# Side-chain edits in a minibinder directed against PurS

The target was the phosphoribosylformylglycinamidine synthase subunit PurS from Chloroflexota.

Target sequence: MVENYKVKVHVTLKETINDPEGITIHRALKRLGFEEIESVRSGKYFEIIVDSLDEQLIDRKVNEMCSNLLANPVIEQYHYSFEKNITN

Starting minibinder sequence: GLEEAFEKYYKKSGKATKAMLKRIKELAKAADNGEGPDSPKAQKALKKKKEAQKKQEKAVIEFNEEYEKENQ

Predicted complex (target, then binder):
Amino acid sequence: MVENYKVKVHVTLKETINDPEGITIHRALKRLGFEEIESVRSGKYFEIIVDSLDEQLIDRKVNEMCSNLLANPVIEQYHYSFEKNITN
Amino acid sequence: GLEEAFEKYYKKSGKATKAMLKRIKELAKAADNGEGPDSPKAQKALKKKKEAQKKQEKAVIEFNEEYEKENQ
Repeated sequence: MVENYKVKVHVTLKETINDPEGITIHRALKRLGFEEIESVRSGKYFEIIVDSLDEQLIDRKVNEMCSNLLANPVIEQYHYSFEKNITN
Repeated sequence: GLEEAFEKYYKKSGKATKAMLKRIKELAKAADNGEGPDSPKAQKALKKKKEAQKKQEKAVIEFNEEYEKENQ
């Protein structure tokens, strides 16, 4: 029994770390006249299609991919969600 | 200044990504040869990945220190 899931992964720097790309973009936006912007944080986004037997297996495999490949866990955090991709 | 700190962080972050991808490539090559993650090339790539990630970590810390000085 195989199900197809879409996994949406967001990787950002940990909240306690000022984001160099975000800060650089924010400062540029203010210079361009976007003075209402309080802050900018950047990140990486991945959509992963997974053929899997069950959600517990997906959960374990996604955490392994994030911690070993998609993020540097010392300075970055990740959040993901997934849903069945094949209804209808 | 802050721009220099950003450029350093950006460079180190890119190198960390490259080292991570190199590590995965070497693991795949080792698997193709019937070897595990302890193969010499896979272990060398792991070491380089760890070194690059430590430089990325240091560079973000240095950027944050520079940013805090400018926003007193």

All structures and effects on binding were computed, not measured.

## The second binder helix and the target loops

The first variant, Glu57Phe+Asn64Tyr, was predicted to stick to the target about as tightly as the starting design. On the binder's second helix, Phe57 gave up a hydrogen bond to target Asn72, but kept the packing against Val74 and Ile75 and also reached Ile17. Tyr64 rested on target Asn18 without the hydrogen bonds that asparagine had made there. New nonpolar contact may have offset the polar losses. The starting design remained the current lead.

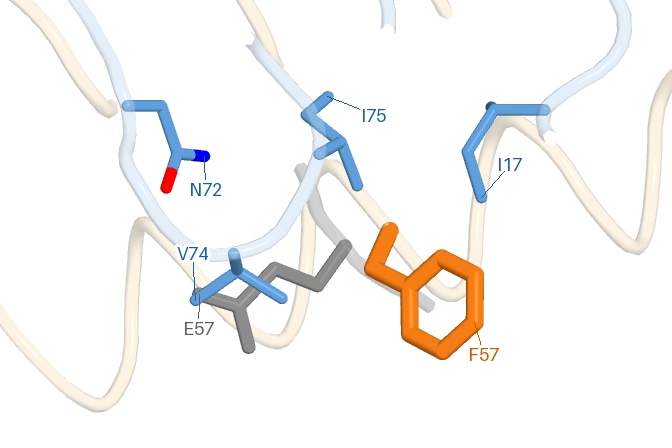
Glu57Phe beside target Ile17, Asn72, Val74 and Ile75, with the old side chain in gray, the new one in orange and target residues in blue. In every panel, a dashed line is a polar contact in that particular model; the text goes by what most predictions agree on, which may be fewer bonds.

The Gln56Glu+Glu57Met variant was expected to bind more weakly than the current lead and was set aside. Glu56 preserved the contacts of glutamine but placed a negative charge near target Glu76, while Met57 lay against target Val74 and Ile75 without bonding to Asn72. Binder Val60 also lost contact with target Pro20 and Ile75. Charge repulsion and the thinner contacts may both have contributed.

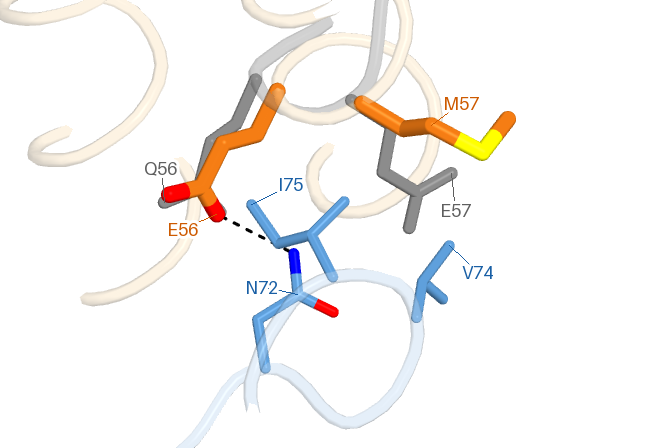
Gln56Glu+Glu57Met with target Asn72, Val74 and Ile75.

Tyr10Leu+Ile61Tyr left the modelled hold on the target tighter, and this variant became the current lead. Binder position 10 only grazed target Glu21 with either side chain. Ile61 had made no lasting contact, whereas the larger Tyr61 reached target Ile75, which made it the likelier contributor, although the edits were not separated. Elsewhere, binder Met20 gained contact with target Leu70, and binder Lys49 formed a hydrogen bond to the backbone of target Asn68.

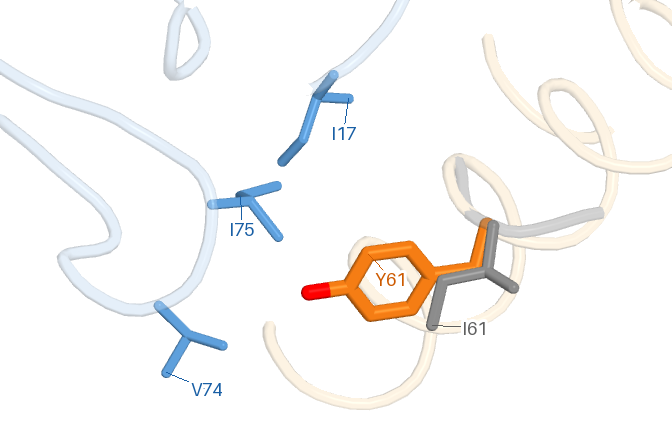
Ile61Tyr with target Ile17, Val74 and Ile75.

## The target helices and the Asn72 loop

Judged against the current lead, the predicted hold of Ile24Ala+Lys49Tyr+Phe63Tyr was firmer, and all three edits were carried forward. Ala24 no longer reached target Leu69, but Tyr49 hydrogen-bonded to that residue's backbone, replacing the lysine's bond to target Asn68. Tyr63 covered target Pro20 and Ile23 as phenylalanine had. Binder Val60 and Asn64 both settled against target Ile17, although contacts with target Glu21 and Leu70 lapsed. The gain could not be assigned to any one edit.

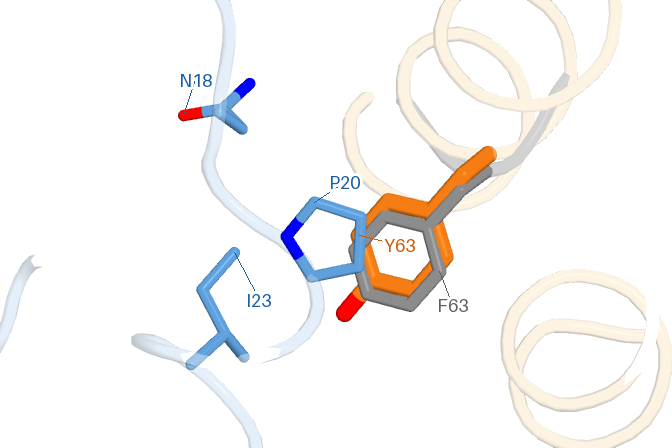
Phe63Tyr with target Asn18, Pro20 and Ile23.

The effect of Tyr49Leu+Glu57Leu was to lower computed affinity sharply, so the current lead stood. Leu49 merely brushed target Asn68, and the bond to the Leu69 backbone disappeared. Leu57 still met target Val74 and Ile75 but no longer engaged Asn72, and binder Tyr61 lost contact with target Ile75. A leucine side chain cannot form hydrogen bonds, and removing two polar anchors together probably accounted for part of the loss.

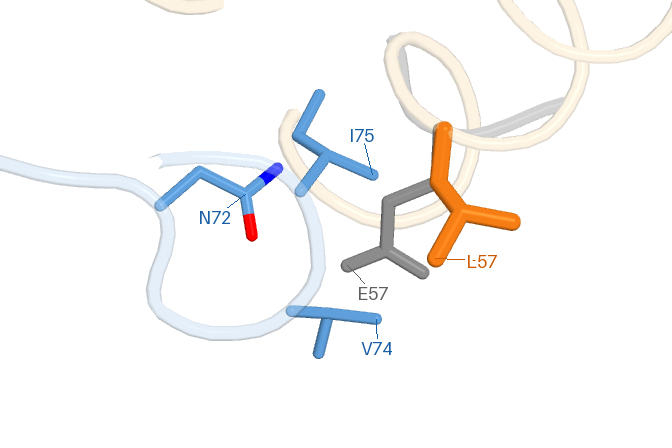
Glu57Leu with target Asn72, Val74 and Ile75.

## The surface from target Asn18 to Arg27

Under Phe6Tyr+Tyr67Arg+Glu70Trp, predicted affinity went down, and the edits were not retained. Tyr6 packed against target Pro20 and Thr24 as before, and binder position 70 had no stable contact in either form. Arg67 stayed against target Asn18 and Ile23 but brought a positive charge close to Arg27, a plausible source of repulsion. The hydrogen bond from binder Glu68 to target Asn18 was also lost.

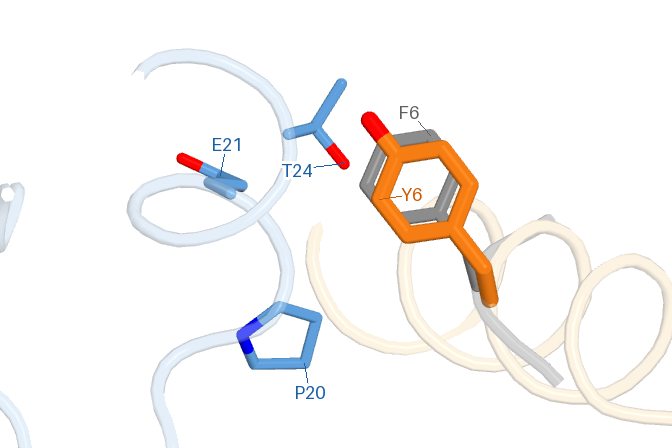
Phe6Tyr with target Pro20, Glu21 and Thr24.

Put simply, Phe6Glu+Tyr67Ala made the binder stick far less tightly in the model, and the variant was dropped. Glu6 gained a hydrogen bond to target Thr24 but left Pro20. Ala67 lost target Ile23 and scarcely reached Asn18, which again lost its bond to binder Glu68. The new polar contact apparently could not replace two aromatic rings lying over this surface.

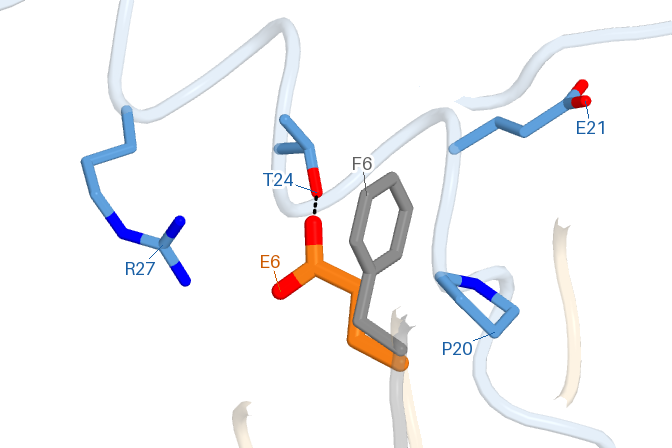
Phe6Glu with target Pro20, Glu21, Thr24 and Arg27.

## Target Leu69 and the loops at Asn18 and Asn72

The Arg23Met+Glu57Lys variant was predicted to bind much more weakly than the current lead and was discarded. On the binder's first helix, Met23 exchanged a hydrogen bond to the backbone of target Asn68 for packing against Leu69. Lys57 still lay along target Val74 and Ile75 but lost Asn72 entirely. The two missing hydrogen bonds offered a possible explanation, and the contacts gave no sign of repulsion from the reversed charge.

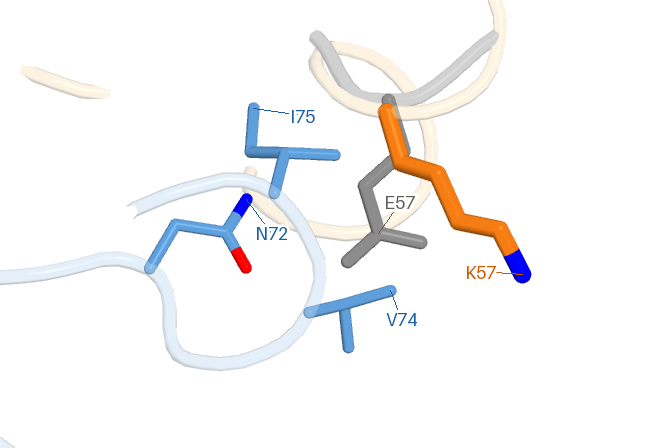
Glu57Lys with target Asn72, Val74 and Ile75.

Met20Phe+Tyr67Trp left the computed hold far looser, and the current lead was unchanged. Phe20 kept the contact with target Leu69 and added Phe46 and Leu70, while Trp67 covered target Asn18 and Ile23 as tyrosine had. Only the bond from binder Glu68 to target Asn18 disappeared, so the contacts did not readily explain a loss this large.

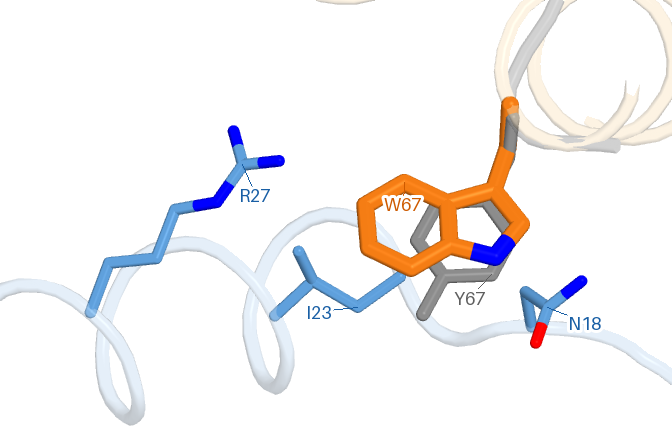
Tyr67Trp with target Asn18, Ile23 and Arg27.

Relative to the current lead, Tyr49Arg+Tyr61Val+Tyr63His had a looser predicted hold and was not adopted. Arg49 bonded to the backbones of both target Asn68 and Leu69, but Val61 fell short of target Ile17 and Ile75, both of which Tyr61 had by then covered. His63 kept target Pro20 and lost Ile23. The reduced nonpolar packing seemed to outweigh whatever the arginine added.

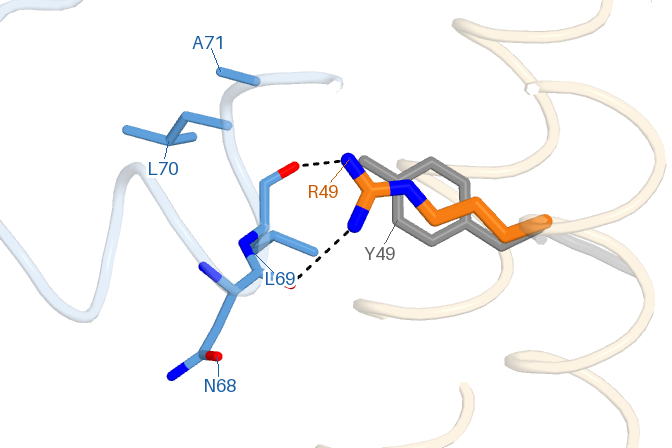
Tyr49Arg with target Asn68, Leu69, Leu70 and Ala71.

Tyr67Arg+Glu68Asp lowered the modelled affinity and was also set aside. Arg67 retained the packing against target Asn18 and Ile23 but again sat near the like charge of Arg27. Asp68, one methylene shorter than glutamate, no longer bonded to target Asn18. Both variants containing Arg67 thus combined possible repulsion with the loss of this bond, and the two effects could not be distinguished.

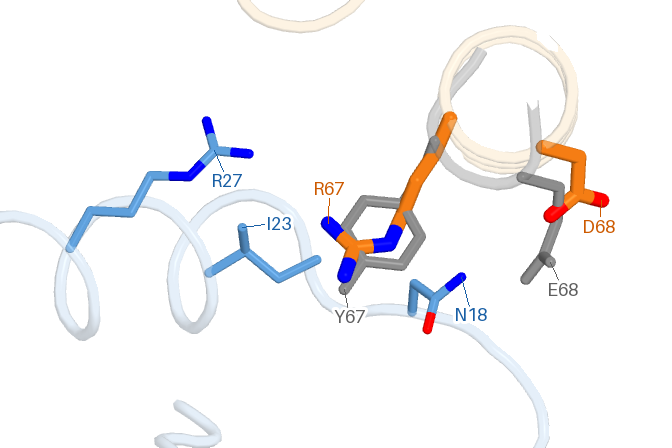
Tyr67Arg+Glu68Asp with target Asn18, Ile23 and Arg27.

## The side chains around target Pro20

With Phe6Asn+Tyr9Phe+Gln53Phe, expected affinity fell steeply, and the current lead was kept. Phe9 still rested on target Pro20, and Phe53 preserved both the packing and the backbone-mediated hydrogen bond with target Asn72. The small, polar Asn6, however, made only glancing contact with target Pro20 and Thr24, suggesting that the missing ring mattered. Binder Met20, Arg23 and Val60 also lost contacts with target Leu69, Asn68 and Ile17, respectively.

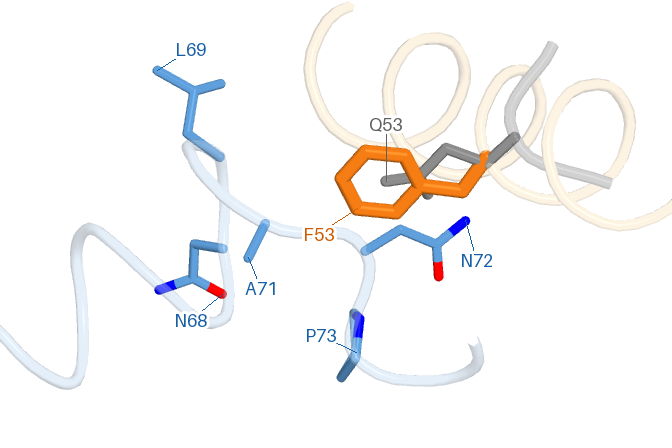
Gln53Phe with target Asn68, Leu69, Ala71, Asn72 and Pro73.

Arg23Tyr+Tyr63Trp was predicted to make the binder stick more tightly, and this variant became the current lead. Tyr23 traded the bond to the target Asn68 backbone for packing against Leu69. Trp63 kept target Pro20 and Ile23 and extended to Asn18, while binder Asn64 lost contact with target Ile17. Broader aromatic coverage at either site may have helped. Met23 had made the same trade as Tyr23, which hinted that Lys57 had been the more damaging edit in that earlier pair.

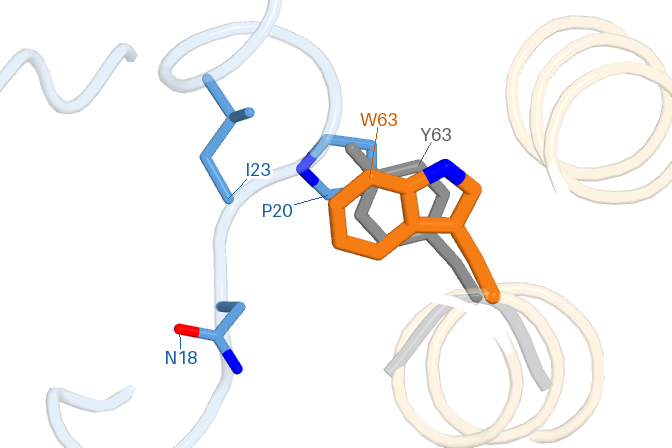
Tyr63Trp with target Asn18, Pro20 and Ile23.

The Val60Ser+Tyr67His variant showed far weaker computed binding than the current lead and was dropped. Val60 had sat among target Ile17, Pro20 and Ile75, whereas the polar Ser60 only skimmed the two isoleucines. His67 kept target Ile23 but lost Asn18, and binder Tyr61 came away from target Ile17. Serine was probably a poor match for this hydrophobic cluster, although the histidine may have shared in the loss.

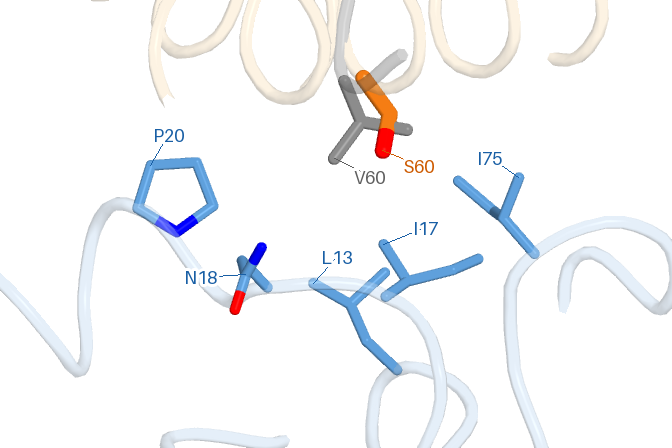
Val60Ser with target Leu13, Ile17, Asn18, Pro20 and Ile75.

## The target Leu69 backbone and the loop isoleucines

Tyr9Asn+Tyr49Ile+Tyr61Ile left the predicted hold far looser than that of the current lead, which was retained. The three tyrosines had contacted target Pro20, Leu69, and the Ile17 and Ile75 pair, respectively. The variant could not be placed reliably on the target, so its new contacts were unknown and the loss could not be traced to one site.

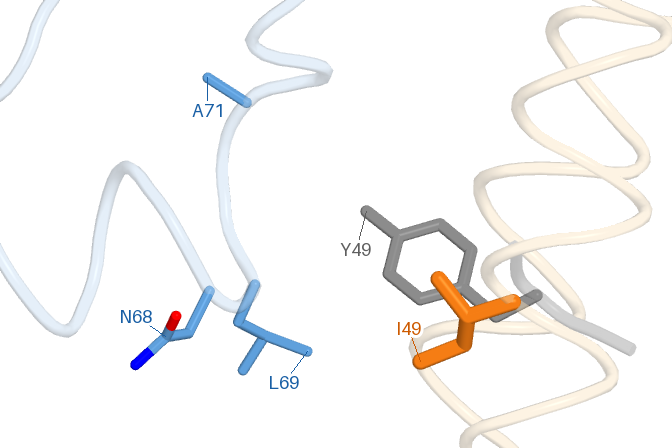
Tyr49Ile with target Asn68, Leu69 and Ala71.

Judged against the current lead, the modelled hold of Phe6Tyr+Tyr49Ser was much looser, and neither edit was kept. Tyr6 stayed on target Pro20 but lost Thr24. Ser49 made neither the backbone hydrogen bond nor the packing that tyrosine had made with target Leu69. Serine also carries a hydroxyl, but its side chain was presumably too short to deliver it.

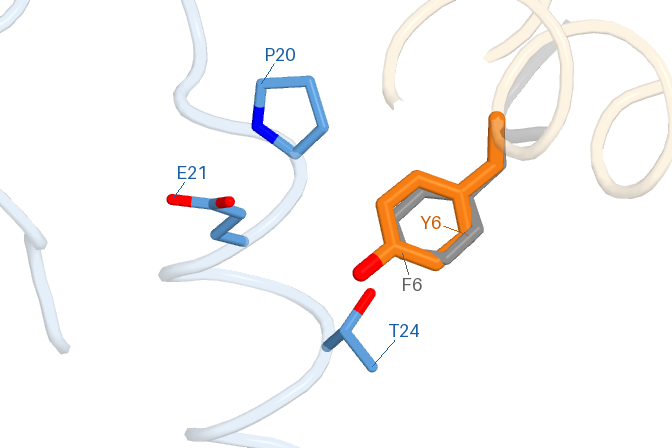
Phe6Tyr with target Pro20, Glu21 and Thr24.

Glu57Ile+Val60Phe+Tyr67His greatly lowered predicted affinity and was not carried forward. Ile57 kept its packing but lost the hydrogen bond to target Asn72, and His67 again lost target Asn18. Phe60 touched the same residues as valine, yet binder Tyr61 lost target Ile17 and Ile75, and binder Asn64 lost its bond to the target Asn18 backbone. The bulkier ring may have pushed these neighbours away.

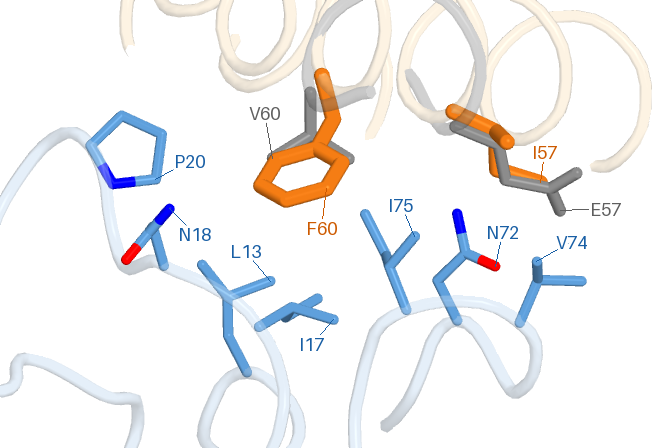
Glu57Ile+Val60Phe with target Ile17, Asn18, Pro20, Asn72, Val74 and Ile75.

## The interface as a whole

The best design was the Arg23Tyr+Tyr63Trp variant, which differed from the start by Tyr10Leu+Arg23Tyr+Ile24Ala+Lys49Tyr+Ile61Tyr+Phe63Trp. It was predicted to bind far better than the starting design, and its interface was modelled with confidence.

Final sequence: GLEEAFEKYLKKSGKATKAMLKYAKELAKAADNGEGPDSPKAQKALKKYKEAQKKQEKAVYEWNEEYEKENQ

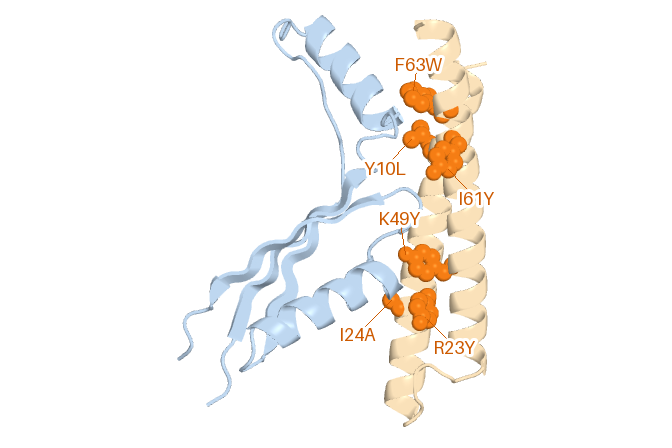
The final complex, with the target in pale blue, the binder in pale orange and the side chains that differ from the start as orange spheres.

Because every variant combined edits, the preferences of individual positions remained inferences. The predictions favored aromatic coverage of the target's nonpolar residues: binder Phe6, Tyr9 and Trp63 around target Pro20, binder Trp63 and Tyr67 on target Ile23, and binder Tyr61 across target Ile17 and Ile75. At target Leu69 they favored binder Met20, Tyr23 and Tyr49, the last also reaching the backbone with a hydrogen bond. A compact hydrophobic valine suited binder position 60. The favored designs also kept polar partners for two target asparagines, with binder Gln56 and Glu57 bonding to Asn72, and binder Asn64 and Glu68 to Asn18.

The predictions disfavored variants that placed like charges near target Arg27 or Glu76, or that replaced the rings at binder positions 6, 49, 61 and 67 with small side chains. Replacing binder Glu57 was tolerated only in the variant where phenylalanine reached target Ile17. Extra bulk was no general remedy, since variants carrying binder Phe20, Phe60 or Trp67 fared far worse. Overall, the predictions favored added packing that left the hydrogen bonds to target Asn18 and Asn72 intact.